Designing an antibody Fv against a DsbD N-terminal domain protein

The surface the binder covers is a patch of strands and loops, where hydrophobic side chains lie among charged ones. It belongs to the target, a thiol:disulfide interchange protein DsbD N-terminal domain-containing protein from an Acidobacteriota bacterium. All structures and binding effects here, however plausible, are computed rather than measured.

Target sequence: MRPFAAALIVLAPAAAMAISDHFAVSAAYVPPAKPRAAASVAVTFIANDPDVKINQEPAPRLKLDPEQSVLVDRQAPPAPLKGDSAGEPKYLDPSLPVAFPVALNPKAPKGEQPVKGTVTYFYCSKREGWCKKGSSEVAFTVAVP

Starting Fv: VH: QVQLQESGPGLVAPSQSLSITCTVSGFSLTEYRVNWVRQPPGKGLEWLGMIGENGNTYYNSALKSRLSISKDNSKSQVFLKMNSLHTDDTARYYCAREDFDPLDYWGQGTTLTVSS VL: DIVLTQSPASLSASVGETVTITCRASGNIGIRIAWYQQKQGKSPQLLVYYVKFLEDGVPSRFSGSGSGTQYSLKINSLQPDDFGSYYCQHFVTTEWTFGGGTKLEIK

Here is the predicted structure of the unmutated complex.
């Protein structure tokens, strides 16, 4: 019986979900698909209320726990921008995760390593006309080869 | 709980230098920017400069030749230095945390008087 | 370098009135604006940022609007505790500036 060679997709275990009044927020480490490819932390938002949506601008931001040493943050630092506010806010597609670039720390211990962080995001209710800043803790594991 | 507290000399003679320390708690200087703002008596707010998470600095161009902002992440301290003081530098000096963009937490400020 | 011009420089209003303070920018600042309140003898406090976002604890009678180069802070149902100075600020370029301020006096 011939085994089929399939690309091995390493799935990190599901992280604990952080729940707010309006969203469940989770994160997962996405390893490089090939050697030298970029890694990321994929953040998923699950809305509890379909009328509440996450703004594209300002974009979500991930802050890794400063005490962890497993991942190196590769997000561009926030820079002053010439913003454009053409009136109507634009929202994220909730079916797509938000990817935050990272790299493994070369000195990270091997094996399954817990990582925590905080996701900051901005969201509005179209029906009720309010906007709020959200902050959710996320936890996930990184399989360090 | 996020807190910022300024401490400085209070009274300084003209032509001397100012050094003010902002001591922060409840957040890390590696995660947030800190801004300096001053307010002369009876006047408005004037932005002086900022120091970023990675130590990059930006300054008010009118004051840039006299200003220096630095920090010590391990002591949770940000430092404002201003040389060649004038009486016009008399003001209340604030440090404030920047979370991405707006200044969400402010210290109580410290008064500097520049007088002979 | 972007200059913010606030108007009026001062105004008086009665409790219960609605007031509007404006901030005009010399260049496009998009959503990168904040409003601060400073009560006499106190530090400034963040009220509104990114045009419409209220800081936690700010009453809903405060609201922001605007785009491009023209922005407003509106205070509905003015209360005695609302007197003080109001400042706009942009954070678009590497040199930030405040507006000149608006002093709000309660009649």

Binder residues carry H: for the heavy chain or L: for the light, and target residues have no prefix. Numbering is sequential along each chain. Each candidate is made from the working design, the best so far, and compared with it.

1. H:R33V/H:D104Y is predicted to make the Fv bind worse. H:Arg33 in CDR-H1 only grazes Pro78, and H:Asp104 in CDR-H3 only grazes Lys133, yet the candidate has no reliable modelled pose. Such faint contacts do not explain the loss, and neither replacement can be singled out. The starting Fv remains the working design.

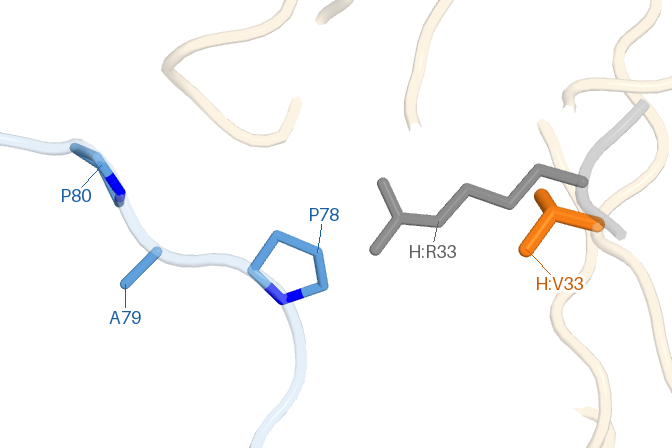
H:R33V near target Pro78, Ala79 and Pro80, with the old side chain gray, the new one orange and target residues blue. These views use one predicted model apiece and draw its polar contacts as dashes; some don't hold up in repeat predictions, and the text doesn't count them.

2. In the presence of L:F53Y, predicted binding is diminished. L:Phe53 in CDR-L2 nestles against Phe122, Cys124, Cys131 and Lys132, whereas the tyrosine version cannot be placed with confidence. The added hydroxyl may be hard to accommodate in this largely nonpolar site. Phenylalanine stays.

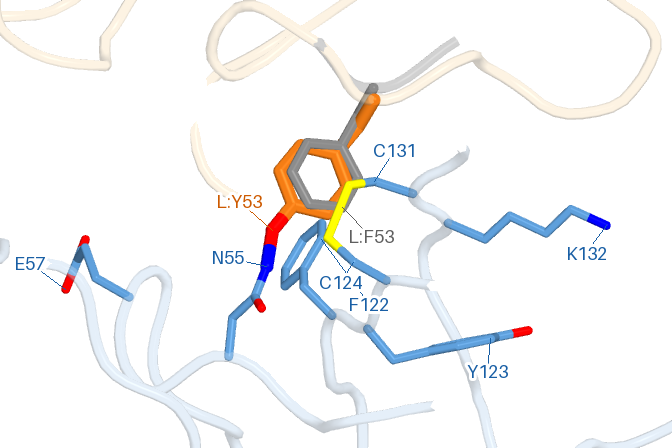
L:F53Y among target Asn55, Glu57, Phe122, Cys124, Cys131 and Lys132.

3. Upon H:E31M, the complex is expected to form more readily. H:Glu31 in CDR-H1 makes a backbone hydrogen bond to Lys63 and rests on Pro66. Methionine keeps both and also lies against Lys63. A flexible nonpolar chain probably suits the proline ring and the lysine's hydrocarbon stem better than a carboxylate does. This becomes the working design.

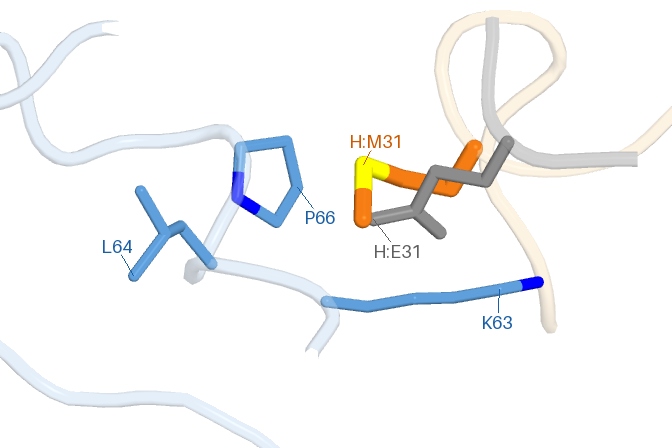
H:E31M beside target Lys63, Leu64 and Pro66.

4. Benchmarked against the working design, H:F100H/L:I31M ranks higher for predicted binding. H:Phe100 in CDR-H3 touches Arg61, Lys63 and Thr120, while histidine holds no lasting contact. In CDR-L1, L:Met31 meets Glu57 and Pro58 as isoleucine does, and elsewhere L:Ser67 leaves Ala86. The contacts do not account for the gain, and neither replacement can be credited alone. Both are carried forward.

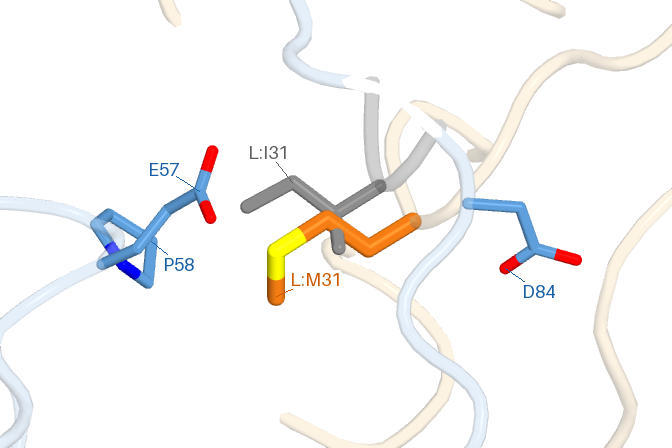
L:I31M beside target Glu57, Pro58 and Asp84.

5. H:Y32D/L:F53D is predicted to make the Fv bind far worse. H:Tyr32 in CDR-H1 leans on Lys63, and L:Phe53 covers Pro58, Phe122, Cys124, Cys131 and Lys132. With the aspartates, no dependable pose emerges. Exchanging rings for short charged groups probably removes nonpolar packing, though each replacement's share is unknown. Both rings stay.

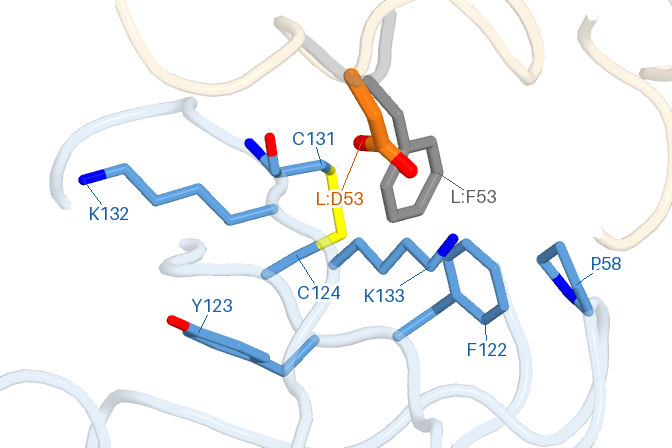
L:F53D, laid onto the earlier design's pose, near target Pro58, Phe122, Cys124, Cys131 and Lys132.

6. With L:Y50D present, predicted binding is greatly diminished. L:Tyr50 in CDR-L2 sits against Pro58 and Phe122, and the aspartate candidate's placement is uncertain. A small carboxylate is presumably a poor partner for these two nonpolar rings. The working design keeps tyrosine.

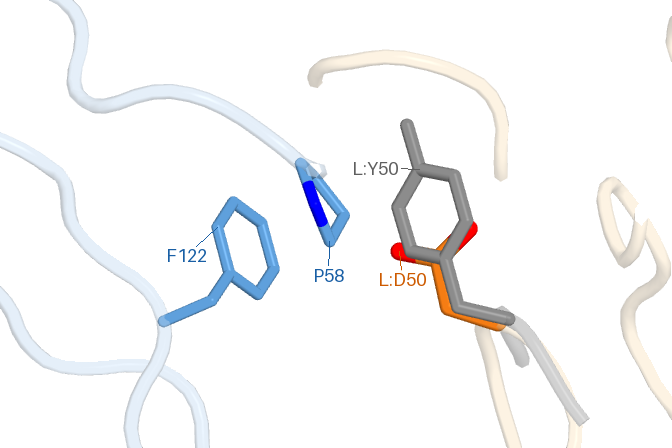
L:Y50D, laid onto the earlier design's pose, near target Pro58 and Phe122.

7. Upon H:H100T, the complex is expected to form less readily. Unlike histidine, threonine engages the target, hydrogen bonding to Arg61 and touching both it and Phe122. L:Tyr50 also gains a hydrogen bond to Arg61, while H:Asp99 loses its packing against Lys63. That loss may matter, but extra contacts at H:100 evidently do not ensure a better prediction. Histidine is retained.

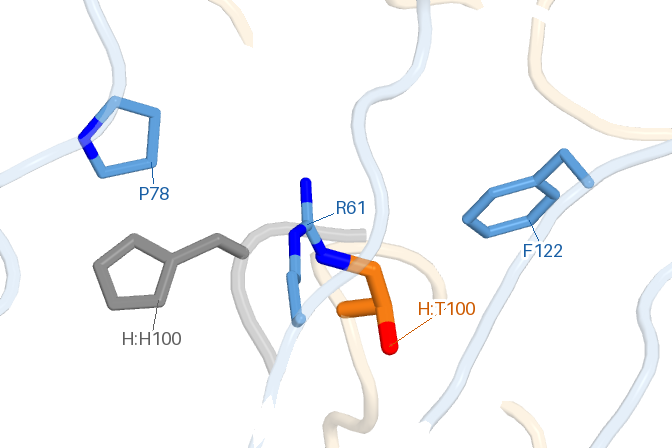
H:H100T near target Arg61, Pro78 and Phe122.

8. Against the working design, L:Y49Q ranks higher for predicted binding. This framework position just before CDR-L2 touches Phe122 with either side chain. The differences lie nearby: L:Phe53 reaches Asn55, L:Leu54 gains a backbone-to-backbone hydrogen bond with Lys133, and L:Glu55 forms a salt bridge with that lysine. Removing the bulky ring may let CDR-L2 settle closer to the target strand. The replacement is adopted.

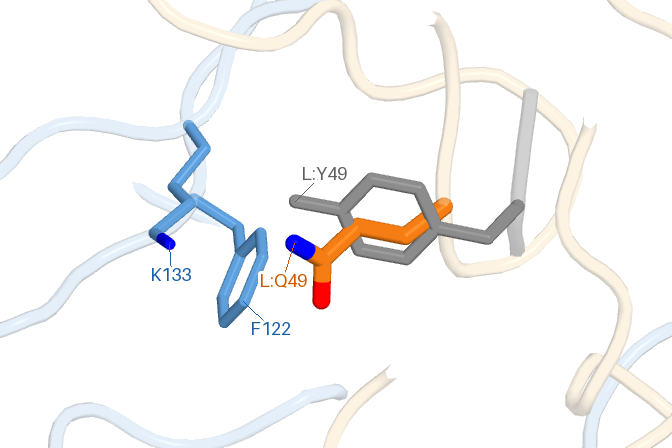
L:Y49Q beside target Phe122 and Lys133.

9. L:F53W is predicted to make the Fv bind far worse. Tryptophan keeps phenylalanine's contacts with Asn55, Pro58, Phe122, Cys124, Cys131 and Lys132, and adds a hydrogen bond to Asn55, so the contacts alone do not explain the drop. Together with the tyrosine and aspartate candidates, it suggests a site that fits a plain phenyl ring and tolerates little change in size or polarity. L:Phe53 stays.

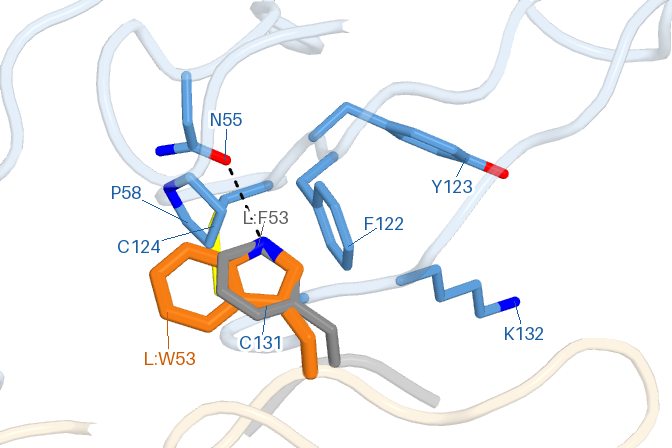
L:F53W among target Asn55, Pro58, Phe122, Cys124, Cys131 and Lys132.

10. In the presence of H:S28M, predicted binding is essentially unaffected. H:Ser28 in CDR-H1 just brushes Pro66, and methionine makes fuller contact. H:Met31 already covers this proline, which may leave little to gain. The working design is unchanged.

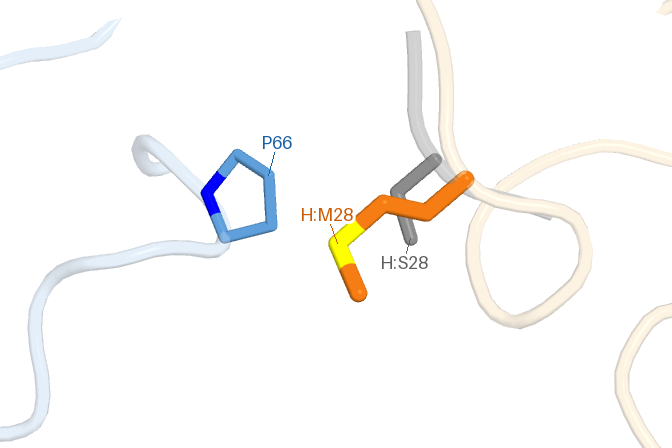
H:S28M beside target Pro66.

11. Upon L:L54F, the complex is expected to form less readily. L:Leu54 in CDR-L2 makes backbone hydrogen bonds with Cys131 and Lys133 and lies along Lys132. Phenylalanine keeps only the Cys131 bond. The L:Glu55 salt bridge to Lys133 also disappears, as do the L:Met31 contacts with Glu57 and Pro58. H:Asp101 gains a salt bridge to Lys133 and L:Arg32 a hydrogen bond to the Ala79 backbone, apparently without compensating. The larger ring probably disturbs the backbone pairing, and leucine is kept.

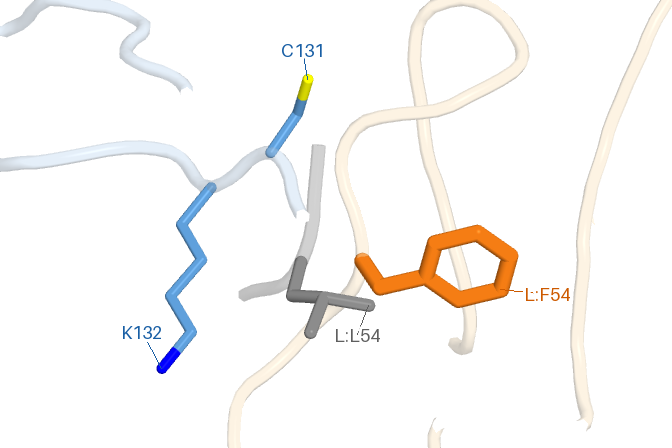
L:L54F beside target Cys131 and Lys132.

12. Compared with the working design, H:D101S ranks about equally for predicted binding. H:Asp101 in CDR-H3 forms a salt bridge with Arg61, whereas serine has no persistent partner. L:Arg32 gains a hydrogen bond to the Ala79 backbone. Either the bridge contributes little or the new bond offsets its loss. Aspartate stays.

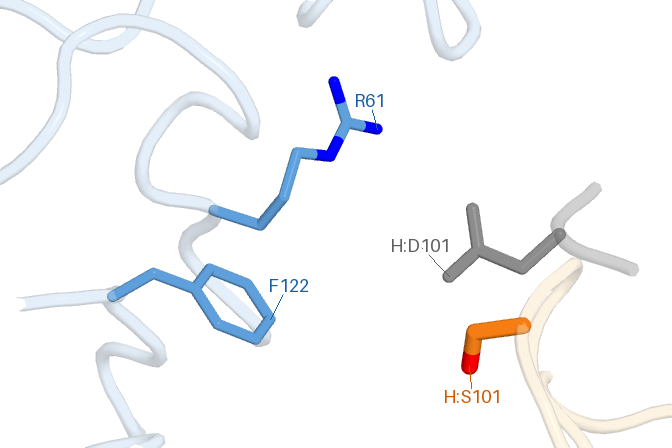
H:D101S near target Arg61 and Phe122.

13. H:D104Q is predicted to make the Fv bind much as before. Glutamine turns aspartate's marginal contact with Lys133 into a hydrogen bond. However, H:Asp101 loses its bridge to Arg61, and L:Met31 leaves Glu57 and Pro58. Gain and losses may cancel, and the replacement is not taken up.

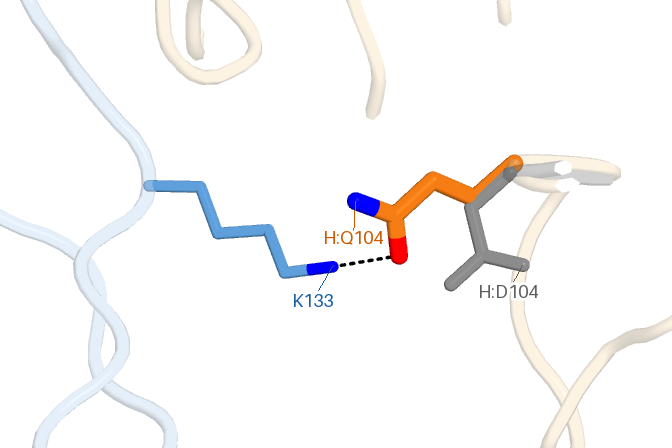
H:D104Q beside target Lys133.

14. With L:Q49G present, predicted binding is enhanced. Glutamine touches Phe122, while glycine makes no stable target contact, so no new interaction explains the gain. The prediction improves from tyrosine to glutamine to glycine, suggesting that room here is worth more than contact, perhaps because it helps CDR-L2 seat. This becomes the working design.

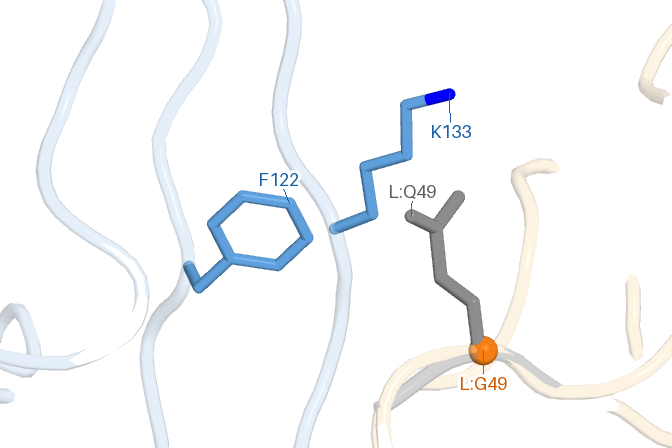
L:Q49G near target Phe122 and Lys133.

15. Upon H:D99G, the complex is expected to form less readily. H:Asp99 in CDR-H3 lies against Lys63 and forms a salt bridge with it, and glycine does neither. H:Asp101 also loses Arg61, and L:Met31 loses Leu81 and Gly83. H:Met31 picks up Arg74 and Gln75, and H:Glu53 hydrogen bonds to Gln75. The aspartate may therefore help fix the Fv's position as well as pairing charges. It is retained.

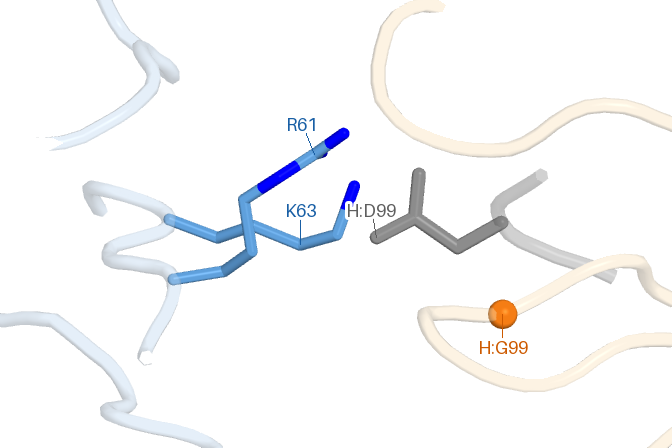
H:D99G near target Arg61 and Lys63.

The best design overall is candidate 14, which differs from the start by H:E31M/H:F100H/L:I31M/L:Y49G. Its predicted binding is far better than the starting Fv's, and its interface is modelled with confidence.

Final Fv: VH: QVQLQESGPGLVAPSQSLSITCTVSGFSLTMYRVNWVRQPPGKGLEWLGMIGENGNTYYNSALKSRLSISKDNSKSQVFLKMNSLHTDDTARYYCAREDHDPLDYWGQGTTLTVSS VL: DIVLTQSPASLSASVGETVTITCRASGNIGMRIAWYQQKQGKSPQLLVGYVKFLEDGVPSRFSGSGSGTQYSLKINSLQPDDFGSYYCQHFVTTEWTFGGGTKLEIK

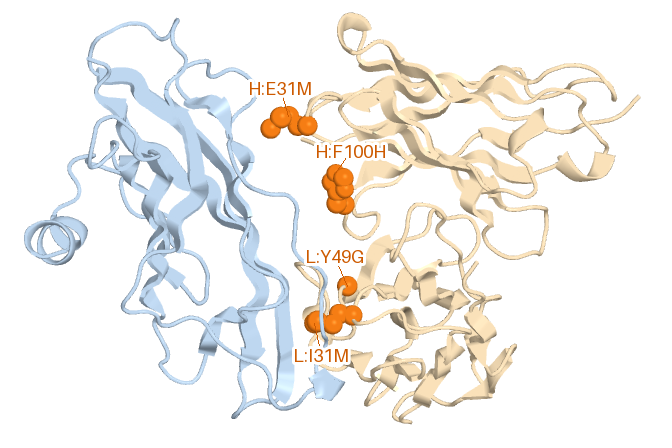
The whole final complex, with the target pale blue, the binder pale orange and side chains that differ from the start as orange spheres.

On this target, the predictions favor an interface centred on CDR-L2. They call for phenylalanine at L:53 against Phe122, Cys124 and Cys131, and tyrosine at L:50 over Pro58 and Phe122. Leucine at L:54 supports backbone pairing with Cys131 and Lys133, L:Glu55 supplies a counter-charge for Lys133, and L:49 does best with no side chain. On the heavy chain, they favor nonpolar methionine at H:31 against Lys63 and Pro66, and an acid at H:99 for Lys63. H:His100 and L:Met31 are supported only as a pair.

The predictions disfavor a larger or more polar residue at L:53, aspartate at L:50, phenylalanine at L:54, threonine at H:100 and glycine at H:99. The single replacements at H:28, H:101 and H:104 make little difference, and an added contact is not enough by itself to improve predicted binding.